# A nanobody against a RadC-like JAB domain protein

The target is a bacterial RadC-like JAB domain-containing protein. Its binding site is largely helical, with adjoining loops, and mixes hydrophobic side chains with charged ones.

Target sequence: MPSLLGWRNDKIVRLDKFHPNLLNEATRIMNQSWETLVVFAPNFEIWNTKEGTKDEIHLSVKERHQLRDQYILHNHPIPGPFSPKDISICVTYGIARAYLIEPNGMLSVMERPTKGWPQQLMFLSEELLTDLYMLAMSGDLEGYDLQLERIAYEFKIEYWKVKIQ

Starting nanobody: QVQLQESGGGSVQAGGSLRLSCVASGSTPRIFFMDWYRQAPGKQRELVAGISRRGKTLYGDFVKGRFTISRDNAKNTVYLQMDSLKPEDTAVYYCAAVTIGDFHFDDQYWGHGTQVTVSS

Here is the predicted structure of the unmutated complex.
């Protein structure tokens, strides 16, 4: 049975505050061995779903532009937080909110600020990108996530996590 | 658009050495990380070694100091020196490159692979 309570930064978070479509889809895809992208309108109406491979989802140029002002959810079959590419797609196409579900039940969220995504996110240094890549390749997911939290703090991005088991 | 060409594979007796090379061409200034992977028959592809443009290195656990990755940025070439080879190192070795764009769009490119065979 899923718990009615989740955890966020050592705080209890009530899971019944999340839209049922989000929770149902996150639960459906979290343990898949391939990536799935679910696209929501801001009212959580699902209007597109794309199946990918174990490590990527292909969208046409038209499909990518349709993501503007929408919410997205995808899974990582191999545990890991948002990639630099995930961030870049949010910024480039004006996604309003991105959700990521991992097999351990961790749901990560990035929200577009009311003033829009900081343009500086498009120019993360090569050194930082290399460090993130090496942390991911070595399996140091805690170190990786710490770097993401620092980026979110520096650029004033709404970034938070909750375990939804 | 990046093309990768591996060379240096072949057959060797256990305890021997081989040196693999991977030459990158095309949009090479965008490459920030180059890797070697291997895949033995019936097994999943696994990371052997990786190197950043600035020379930071990463090795798979099974390497245990036997292999050394290096690069020559002027030649857009990455090398894998493989020493103390064992029969379990027999596999197809693939070069991979990771690029970065102006907006953090990254792509991964793969070579066609080179066979390494280590006889008992």
């Amino acid at each position: 049975m899923p718990s009615l309570l989740g955890w966020r930064n050592d705080k209890i978070v009530r899971l019944d505050k999340f839209h049922p479509n989000l929770l149902n889809e996150a639960t459906r895809i979290m343990n898949q061995s391939w990536e799935t992208l679910v696209v929501f309108a801001p009212n959580f109406e699902i209007w597109n779903t794309k199946e990918g491979t174990k490590d990527e989802i292909h969208l046409s140029v038209k499909e990518r532009h349709q993501l503007r002002d929408q919410y997205i959810l995808h899974n990582h079959p191999i545990p890991g937080p948002f990639s630099p590419k995930d961030i870049s797609i949010c910024v480039t196409y004006g996604i309003a909110r991105a959700y990521l579900i991992e097999p351990n039940g961790m749901l990560s969220v990035m929200e577009r600020p009311t003033k829009g995504w900081p343009q500086q996110l498009m120019f993360l240094s090569e050194e930082l990108l290399t460090d993130l890549y090496m942390l991911a390749m070595s399996g140091d997911l805690e170190g990786y996530d710490l770097q993401l939290e620092r980026i979110a703090y520096e650029f004033k991005i709404e970034y938070w996590k909750v375990k939804i088991q | 658009q990046v093309q990768l060409q591996e060379s240096g594979g072949g057959s060797v007796q256990a305890g021997g050495s081989l040196r693999l090379s991977c030459v990158a061409s095309g949009s090479t200034p965008r490459i920030f990380f180059m890797d070697w992977y291997r895949q033995a028959p019936g097994k999943q592809r696994e990371l052997v070694a990786g190197i950043s443009r600035r020379g930071k290195t990463l090795y798979g656990d099974f390497v245990k100091g036997r292999f050394t990755i290096s690069r020559d940025n002027a030649k857009n070439t990455v090398y894998l020196q493989m020493d103390s080879l064992k029969p379990e190192d027999t596999a197809v070795y693939y070069c991979a490159a990771v690029t970065i764009g102006d907006f953090h769009f990254d792509d991964q490119y793969w070579g066609h692979g080179t066979q390494v065979t280590v006889s008992s």

Residues are numbered sequentially along each chain, without an antibody numbering scheme. Every structure and change in binding described here comes from computation, not from laboratory measurement.

In the starting model, the binder's CDR1 loop lays Phe32 and Phe33 against target Thr130 and Tyr133. In CDR2, Arg53, Arg54 and Lys56 form salt bridges with target Glu126, Glu127 and Asp131, respectively. Framework Leu47 meets target Met137, and CDR3 adds hydrophobic contacts. Each mutant is built from, and compared with, the best design so far, called the template.

## CDR1, CDR2 and the target helix

Q: With isoleucine in place of both Phe33 and Arg53, would you call the nanobody a stronger or weaker binder?

A: Far weaker, by prediction. In the template, Phe33 rests against target Thr130, Tyr133 and Met134, while Arg53 pairs with target Glu126. The mutant cannot be placed reliably, and the two effects cannot be separated.

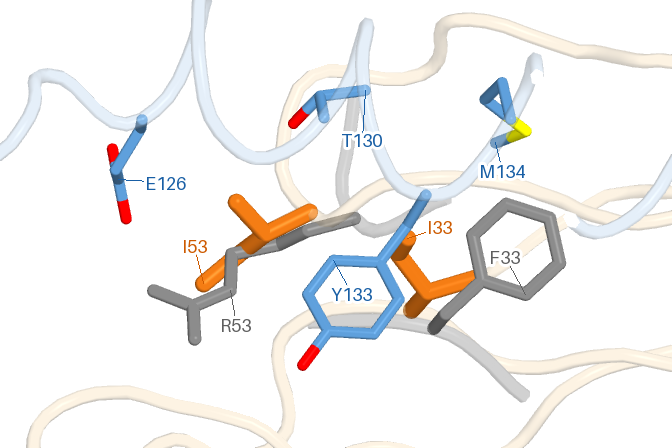
Isoleucine in place of Phe33 and Arg53, with old side chains gray, new ones orange, and target Glu126, Thr130, Tyr133 and Met134 blue. These views use one predicted model apiece and draw its polar contacts as dashes; the text follows the consensus of the predictions, so the two can differ.

Q: Would methionine in place of Phe32, with tryptophan in place of Asp35, make a stronger or weaker candidate?

A: Weaker, the model suggests, with no dependable pose. Binder Phe32 contacts target Glu126, Thr130 and Tyr133, and binder Asp35 hydrogen-bonds to that tyrosine. A bulky indole may suit this polar spot poorly, though losing the phenyl ring could also matter.

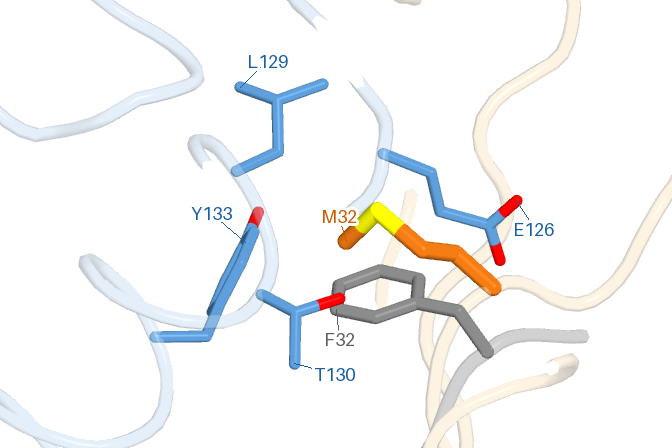
Methionine in place of Phe32, beside target Glu126, Leu129, Thr130 and Tyr133.

Q: Is binding lost with alanine in place of Arg53?

A: Yes, predicted binding declines sharply, and the pose becomes uncertain. Arginine both lies against target Glu126 and complements its negative charge. Alanine has neither the reach nor the charge, so this lone substitution suggests that the pairing is an anchor.

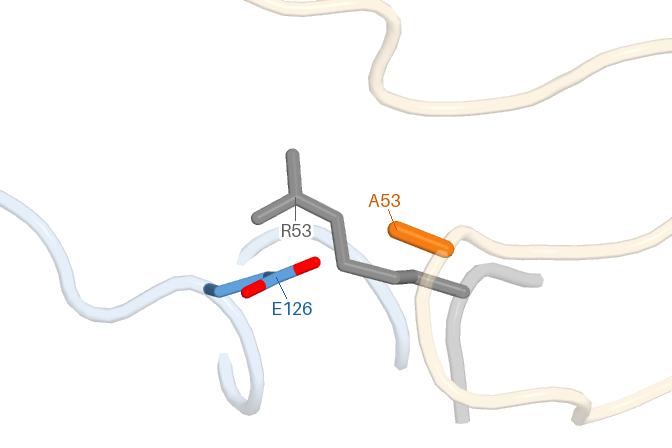
Alanine in place of Arg53, beside target Glu126.

Q: Say we put leucine in place of Phe33 and glycine in place of Leu58. Gain, loss, or no real change?

A: A large predicted loss, with no trustworthy complex. Both original side chains touch target Met134, and Leu58 also reaches target Met137. Trading a flat ring for a branched chain while deleting another side chain probably uncovers this hydrophobic patch.

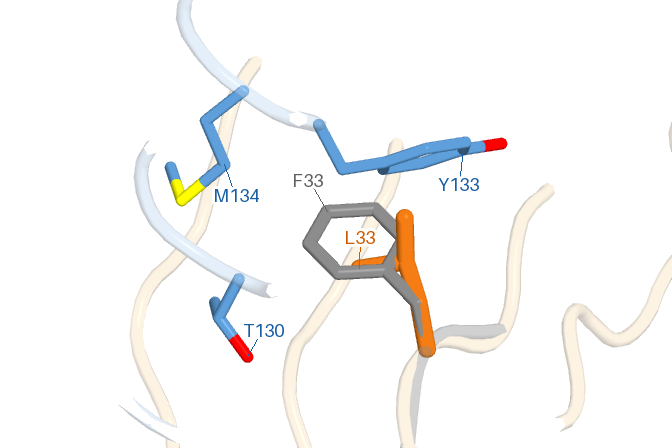
Leucine in place of Phe33, overlaid on the template's pose near target Thr130, Tyr133 and Met134.

Q: Does binding survive intact with glycine in place of Arg53 and alanine in place of Asp106?

A: No, it is predicted to weaken greatly, and no clear pose emerges. Binder Asp106 only grazes target Lys85. Removing the arginine's salt bridge to target Glu126 could explain the result by itself.

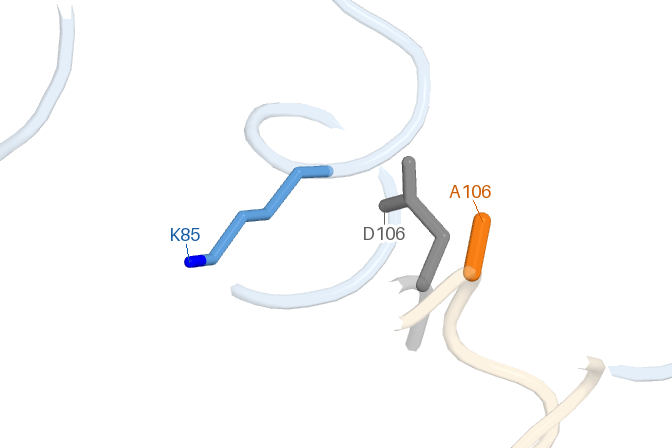
Alanine in place of Asp106, near target Lys85.

Q: Any binding penalty from lysine in place of Arg53 and tyrosine in place of Val98?

A: Yes, a predicted penalty, and the placement is doubtful. Lysine keeps the charge that suits target Glu126 but lacks arginine's broad hydrogen-bonding tip. Tyrosine may crowd the spot where binder Val98 meets target Tyr133. Either could be responsible.

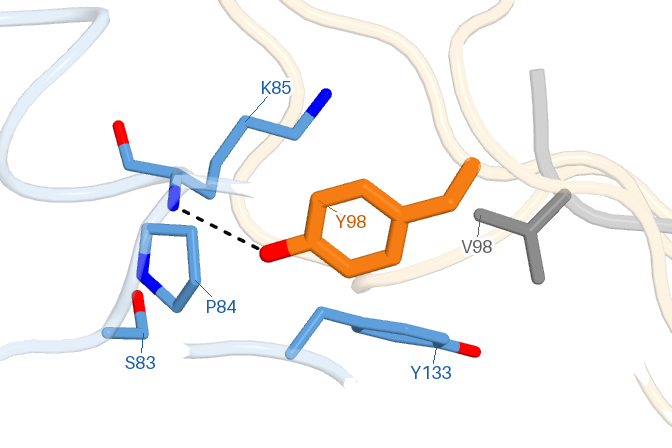
Tyrosine in place of Val98, with target Ser83, Pro84, Lys85 and Tyr133.

Q: Given isoleucine in place of Phe32 and glycine in place of Leu58, would you expect a stronger or weaker binder?

A: Much weaker, as computed, with no settled pose. The mutant gives up the ring against target Thr130 and Tyr133, along with the leucine against the target's methionines. Isoleucine's hydrophobicity apparently cannot make up for the combined loss.

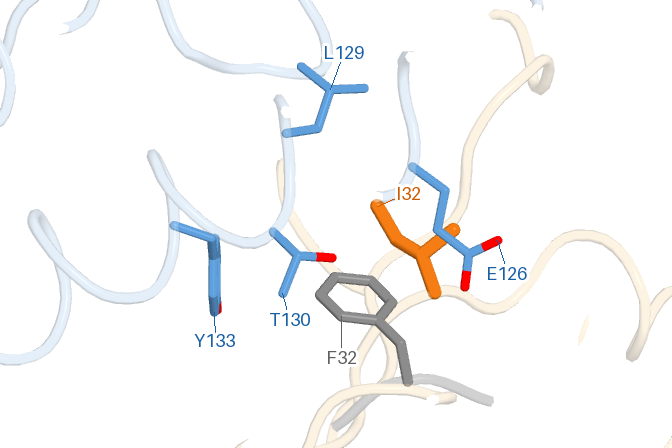
Isoleucine in place of Phe32, beside target Glu126, Leu129, Thr130 and Tyr133.

Q: Would valine in place of Leu58 make a stronger or weaker candidate?

A: Weaker, it seems from the prediction, which leaves the pose unresolved. Valine is hydrophobic too, but shorter, so reaching the patch formed by target Met134 and Met137 probably takes leucine's length.

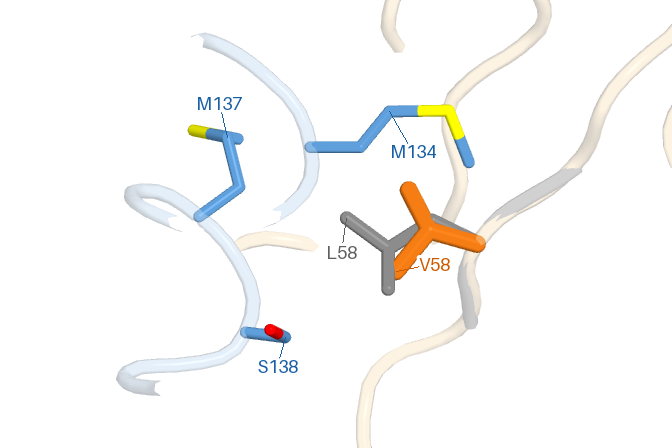
Valine in place of Leu58, overlaid on the template's pose near target Met134, Met137 and Ser138.

Q: Is binding lost with asparagine in place of both Phe32 and Asp106?

A: Yes, modelled binding falls steeply, leaving no reliable arrangement. A small polar amide is an unlikely stand-in for Phe32's ring on the target helix. Binder Asp106 only brushes target Lys85, but its share of the effect is unknown.

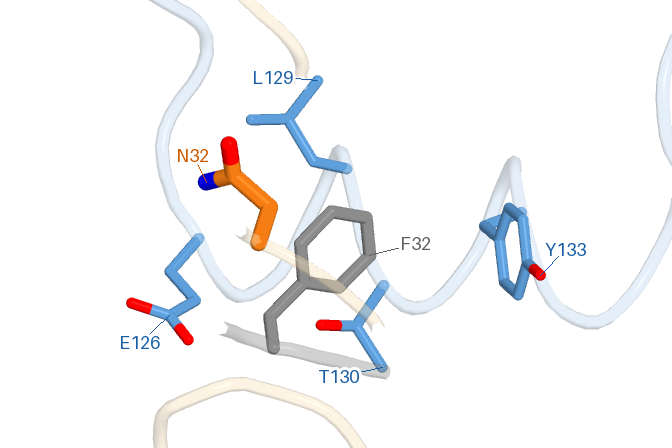
Asparagine in place of Phe32, beside target Glu126, Leu129, Thr130 and Tyr133.

## The rim near target Tyr133 and Met134

Q: Say we engineer phenylalanine in place of Thr57. Gain, loss, or no real change?

A: No real change in predicted binding, so the template stays. Threonine hardly reaches target Met134, and the same holds for phenylalanine. Extra hydrophobic surface presumably earns little unless it is buried against something.

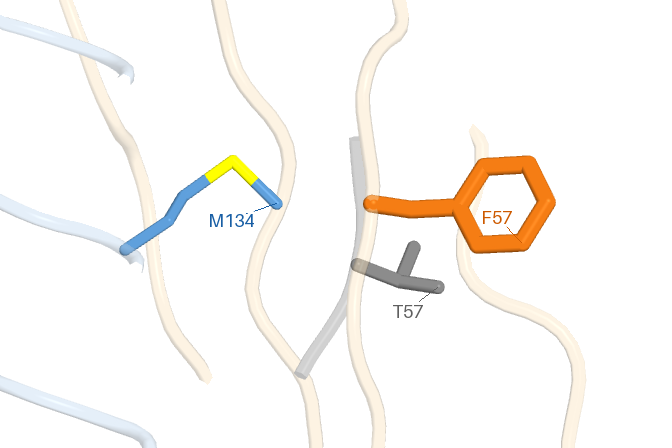
Phenylalanine in place of Thr57, near target Met134.

Q: Does binding survive isoleucine in place of Gln108?

A: Yes, and it is predicted to improve, making this mutant the template. The contacts do not explain why. Gln108 skims target Tyr133, isoleucine makes no lasting target contact, and binder Leu58 loses its contact with target Met137.

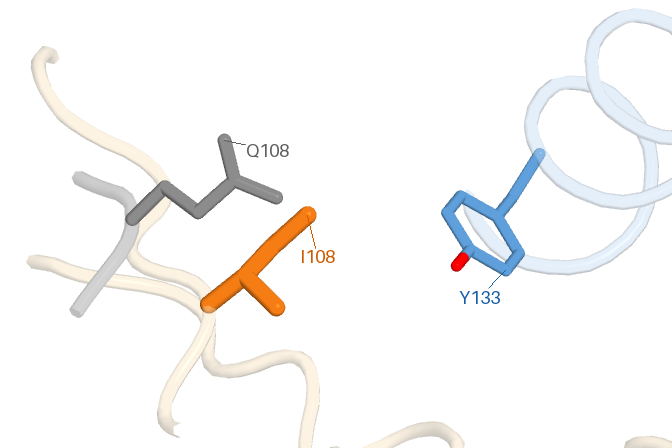
Isoleucine in place of Gln108, near target Tyr133.

## CDR3 and its neighbouring loops

Q: Any binding penalty from arginine in place of Ile100?

A: None predicted, and no bonus either, so the template keeps isoleucine. Arginine preserves the packing against target Leu129 and adds a salt bridge to target Glu126. Binder Asp35 gains packing against target Tyr133, while a backbone hydrogen bond from binder Phe103 to target Ser88 disappears. These changes may cancel.

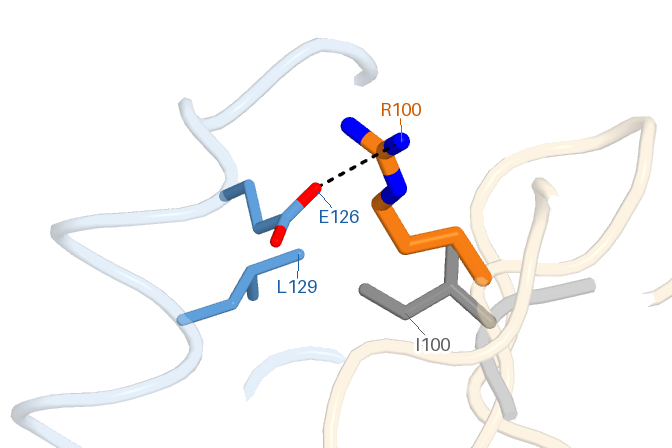
Arginine in place of Ile100, with target Glu126 and Leu129.

Q: With arginine in place of Ile100 and asparagine in place of His104, would you call the result stronger or weaker?

A: Stronger, by prediction, and both substitutions enter the template. His104 lies against target Met122, whereas asparagine nestles among target Pro84, Ser88, Phe123, Leu124 and Leu129 and hydrogen-bonds to the Leu124 backbone. Arg100 now touches target Phe123 as well as Leu129, and bonds to the backbone of target Leu124 and Ser125. Binder Phe103 leaves target Met122.

A loop often exposes backbone groups that a helix would satisfy internally, which may be why polar side chains suit this spot. Asparagine makes the difference when arginine is present, but is untested alone.

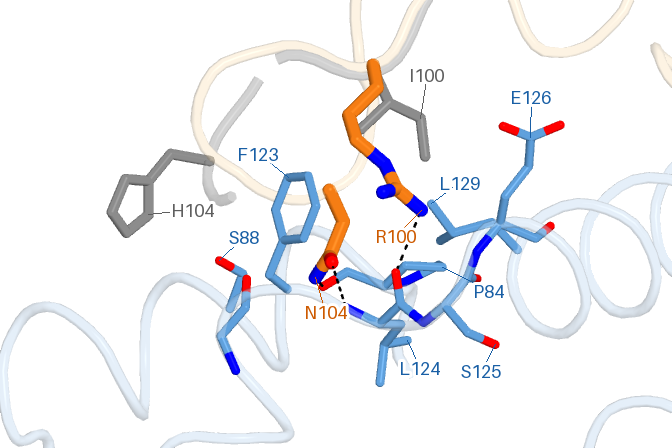
Asparagine in place of His104 and arginine in place of Ile100, with the old binder overlaid on the new pose near target Pro84, Ser88, Met122 through Glu126, and Leu129.

Q: Would asparagine in place of Phe32, with valine in place of Phe33, make a stronger or weaker candidate?

A: Far weaker, the model suggests, and it finds no convincing pose. Together the rings cover target Glu126, Leu129, Thr130, Tyr133 and Met134. The new CDR3 hydrogen bonds apparently cannot replace that broad packing.

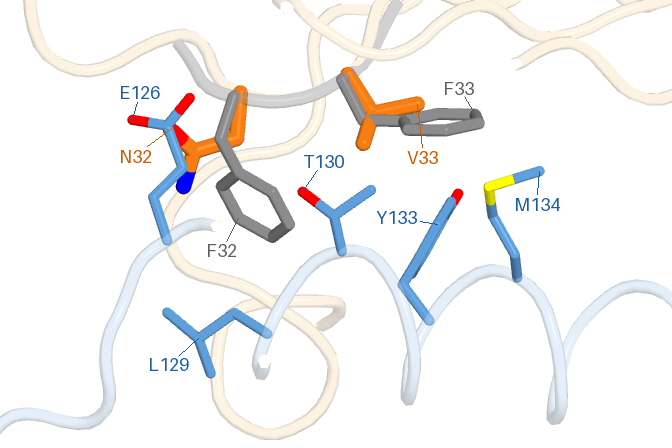
Asparagine in place of Phe32 and valine in place of Phe33, overlaid on the template's pose near target Glu126, Leu129, Thr130, Tyr133 and Met134.

Q: Is binding lost with serine in place of Phe105?

A: Yes, computed binding drops a long way, and the pose is uncertain. Phe105 has only a glancing contact with target Lys85, which does not explain the drop. Perhaps the ring supports CDR3's shape in a way that a small serine cannot.

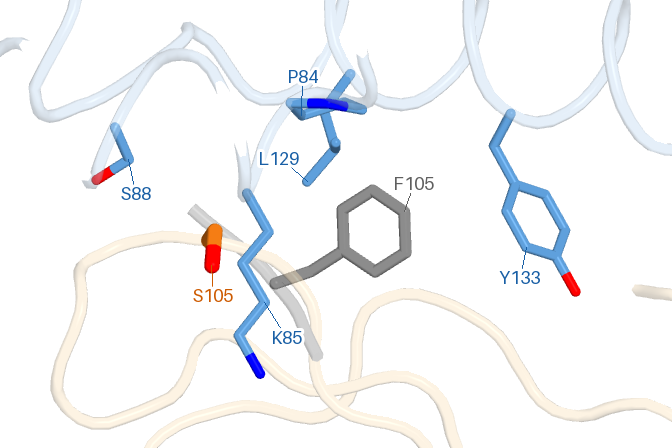
Serine in place of Phe105, with target Pro84, Lys85, Ser88, Leu129 and Tyr133.

Q: Say we put serine in place of Arg53 and leucine in place of Phe103. Gain, loss, or no real change?

A: A large predicted loss, without a dependable complex. In this template Phe103 leans on target Thr92 and Tyr93. Because the salt bridge to target Glu126 is removed too, we cannot tell whether leucine would serve.

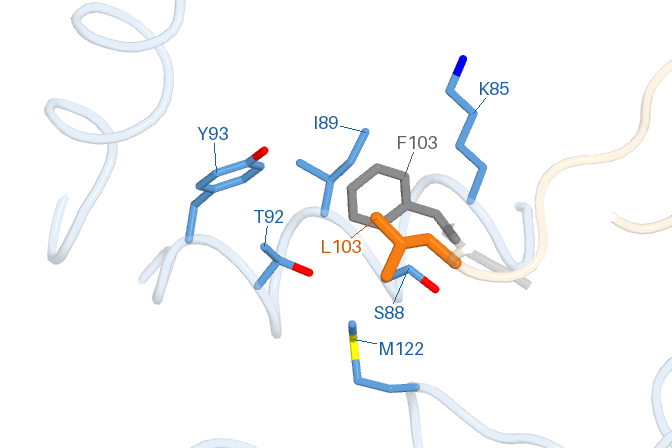
Leucine in place of Phe103, with target residues including Ile89, Thr92, Tyr93 and Met122.

Q: Does binding survive intact with valine in place of both Phe33 and Arg100?

A: No, it weakens in the prediction. Val33 retains target Tyr133 and Met134 but misses Thr130. Val100 holds no consistent contact, giving up arginine's packing and its bonds to the target backbone. Binder Phe103 trades target Thr92 for Met122, and binder Asn104 loses target Phe123. New contacts from binder Leu58 to target Met137 and Ser138 seemingly fail to compensate.

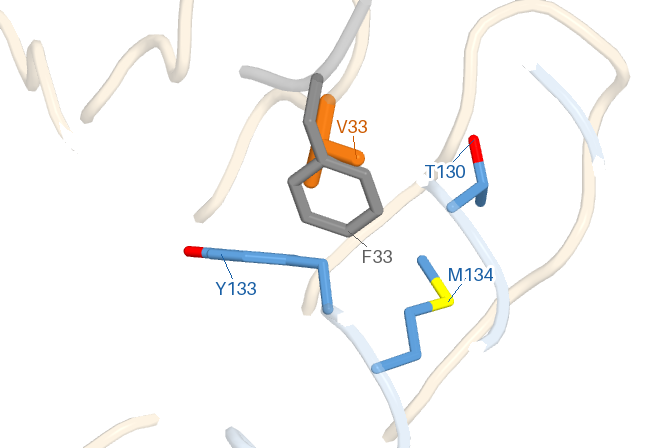
Valine in place of Phe33, beside target Thr130, Tyr133 and Met134.

Q: Any binding penalty from glutamate in place of Phe105 and isoleucine in place of Asp106?

A: None; the prediction is a bonus, and both substitutions are kept. Where phenylalanine merely brushes target Lys85, Glu105 lies against it and forms a salt bridge, despite the like charge of target Glu56 nearby. Asp106 has no stable target partner, whereas Ile106 settles onto target Leu129 and Tyr133, and binder Asn104 loses contact with that leucine. Charge pairing and hydrophobic packing may both help, but neither is tested separately.

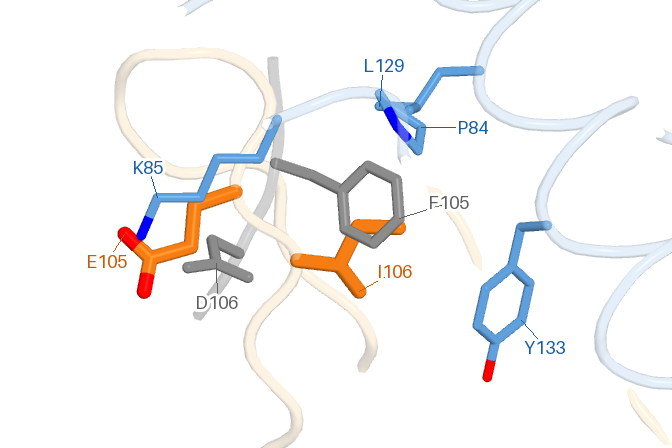
Glutamate in place of Phe105 and isoleucine in place of Asp106, with target Pro84, Lys85, Leu129 and Tyr133.

## The whole interface

The best design carries arginine in place of Ile100, asparagine in place of His104, glutamate in place of Phe105, and isoleucine in place of both Asp106 and Gln108. All lie in CDR3. Its predicted binding is far better than the starting nanobody's, and its interface is modelled with confidence.

Final sequence: QVQLQESGGGSVQAGGSLRLSCVASGSTPRIFFMDWYRQAPGKQRELVAGISRRGKTLYGDFVKGRFTISRDNAKNTVYLQMDSLKPEDTAVYYCAAVTRGDFNEIDIYWGHGTQVTVSS

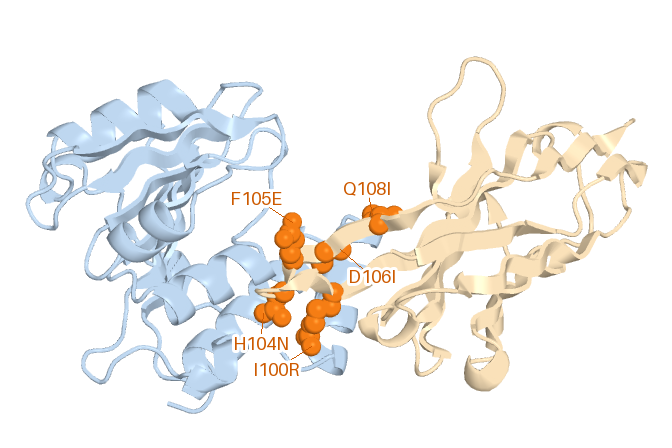
The whole final complex, with the target pale blue, the binder pale orange, and side chains that differ from the start as orange spheres.

Along the target helix, the predictions favor keeping binder Arg53 against target Glu126 and a side chain with Leu58's reach beside the target's methionines. They also favor the rings of binder Phe32 and Phe33, although these are only ever replaced alongside another substitution. Binder Asp35 and Val98 remain at target Tyr133, while the contacts of binder Leu47 and Lys56 persist untested.

In CDR3, they favor Arg100 with Asn104, hydrogen-bonding to the backbone around target Leu124, and acidic Glu105 with hydrophobic Ile106, facing target Lys85 and the Leu129 and Tyr133 patch, respectively. Binder Phe103 covers target Ile89, Thr92 and Tyr93, and Ile108 is preferred without an evident contact.

The predictions argue against removing the binder's Arg53, shortening Leu58, giving up the CDR1 rings, or putting serine at position 105. Overall, they favor a binder that keeps its hydrophobic and charged hold on the helix while offering polar side chains to the backbone of the neighbouring target loop.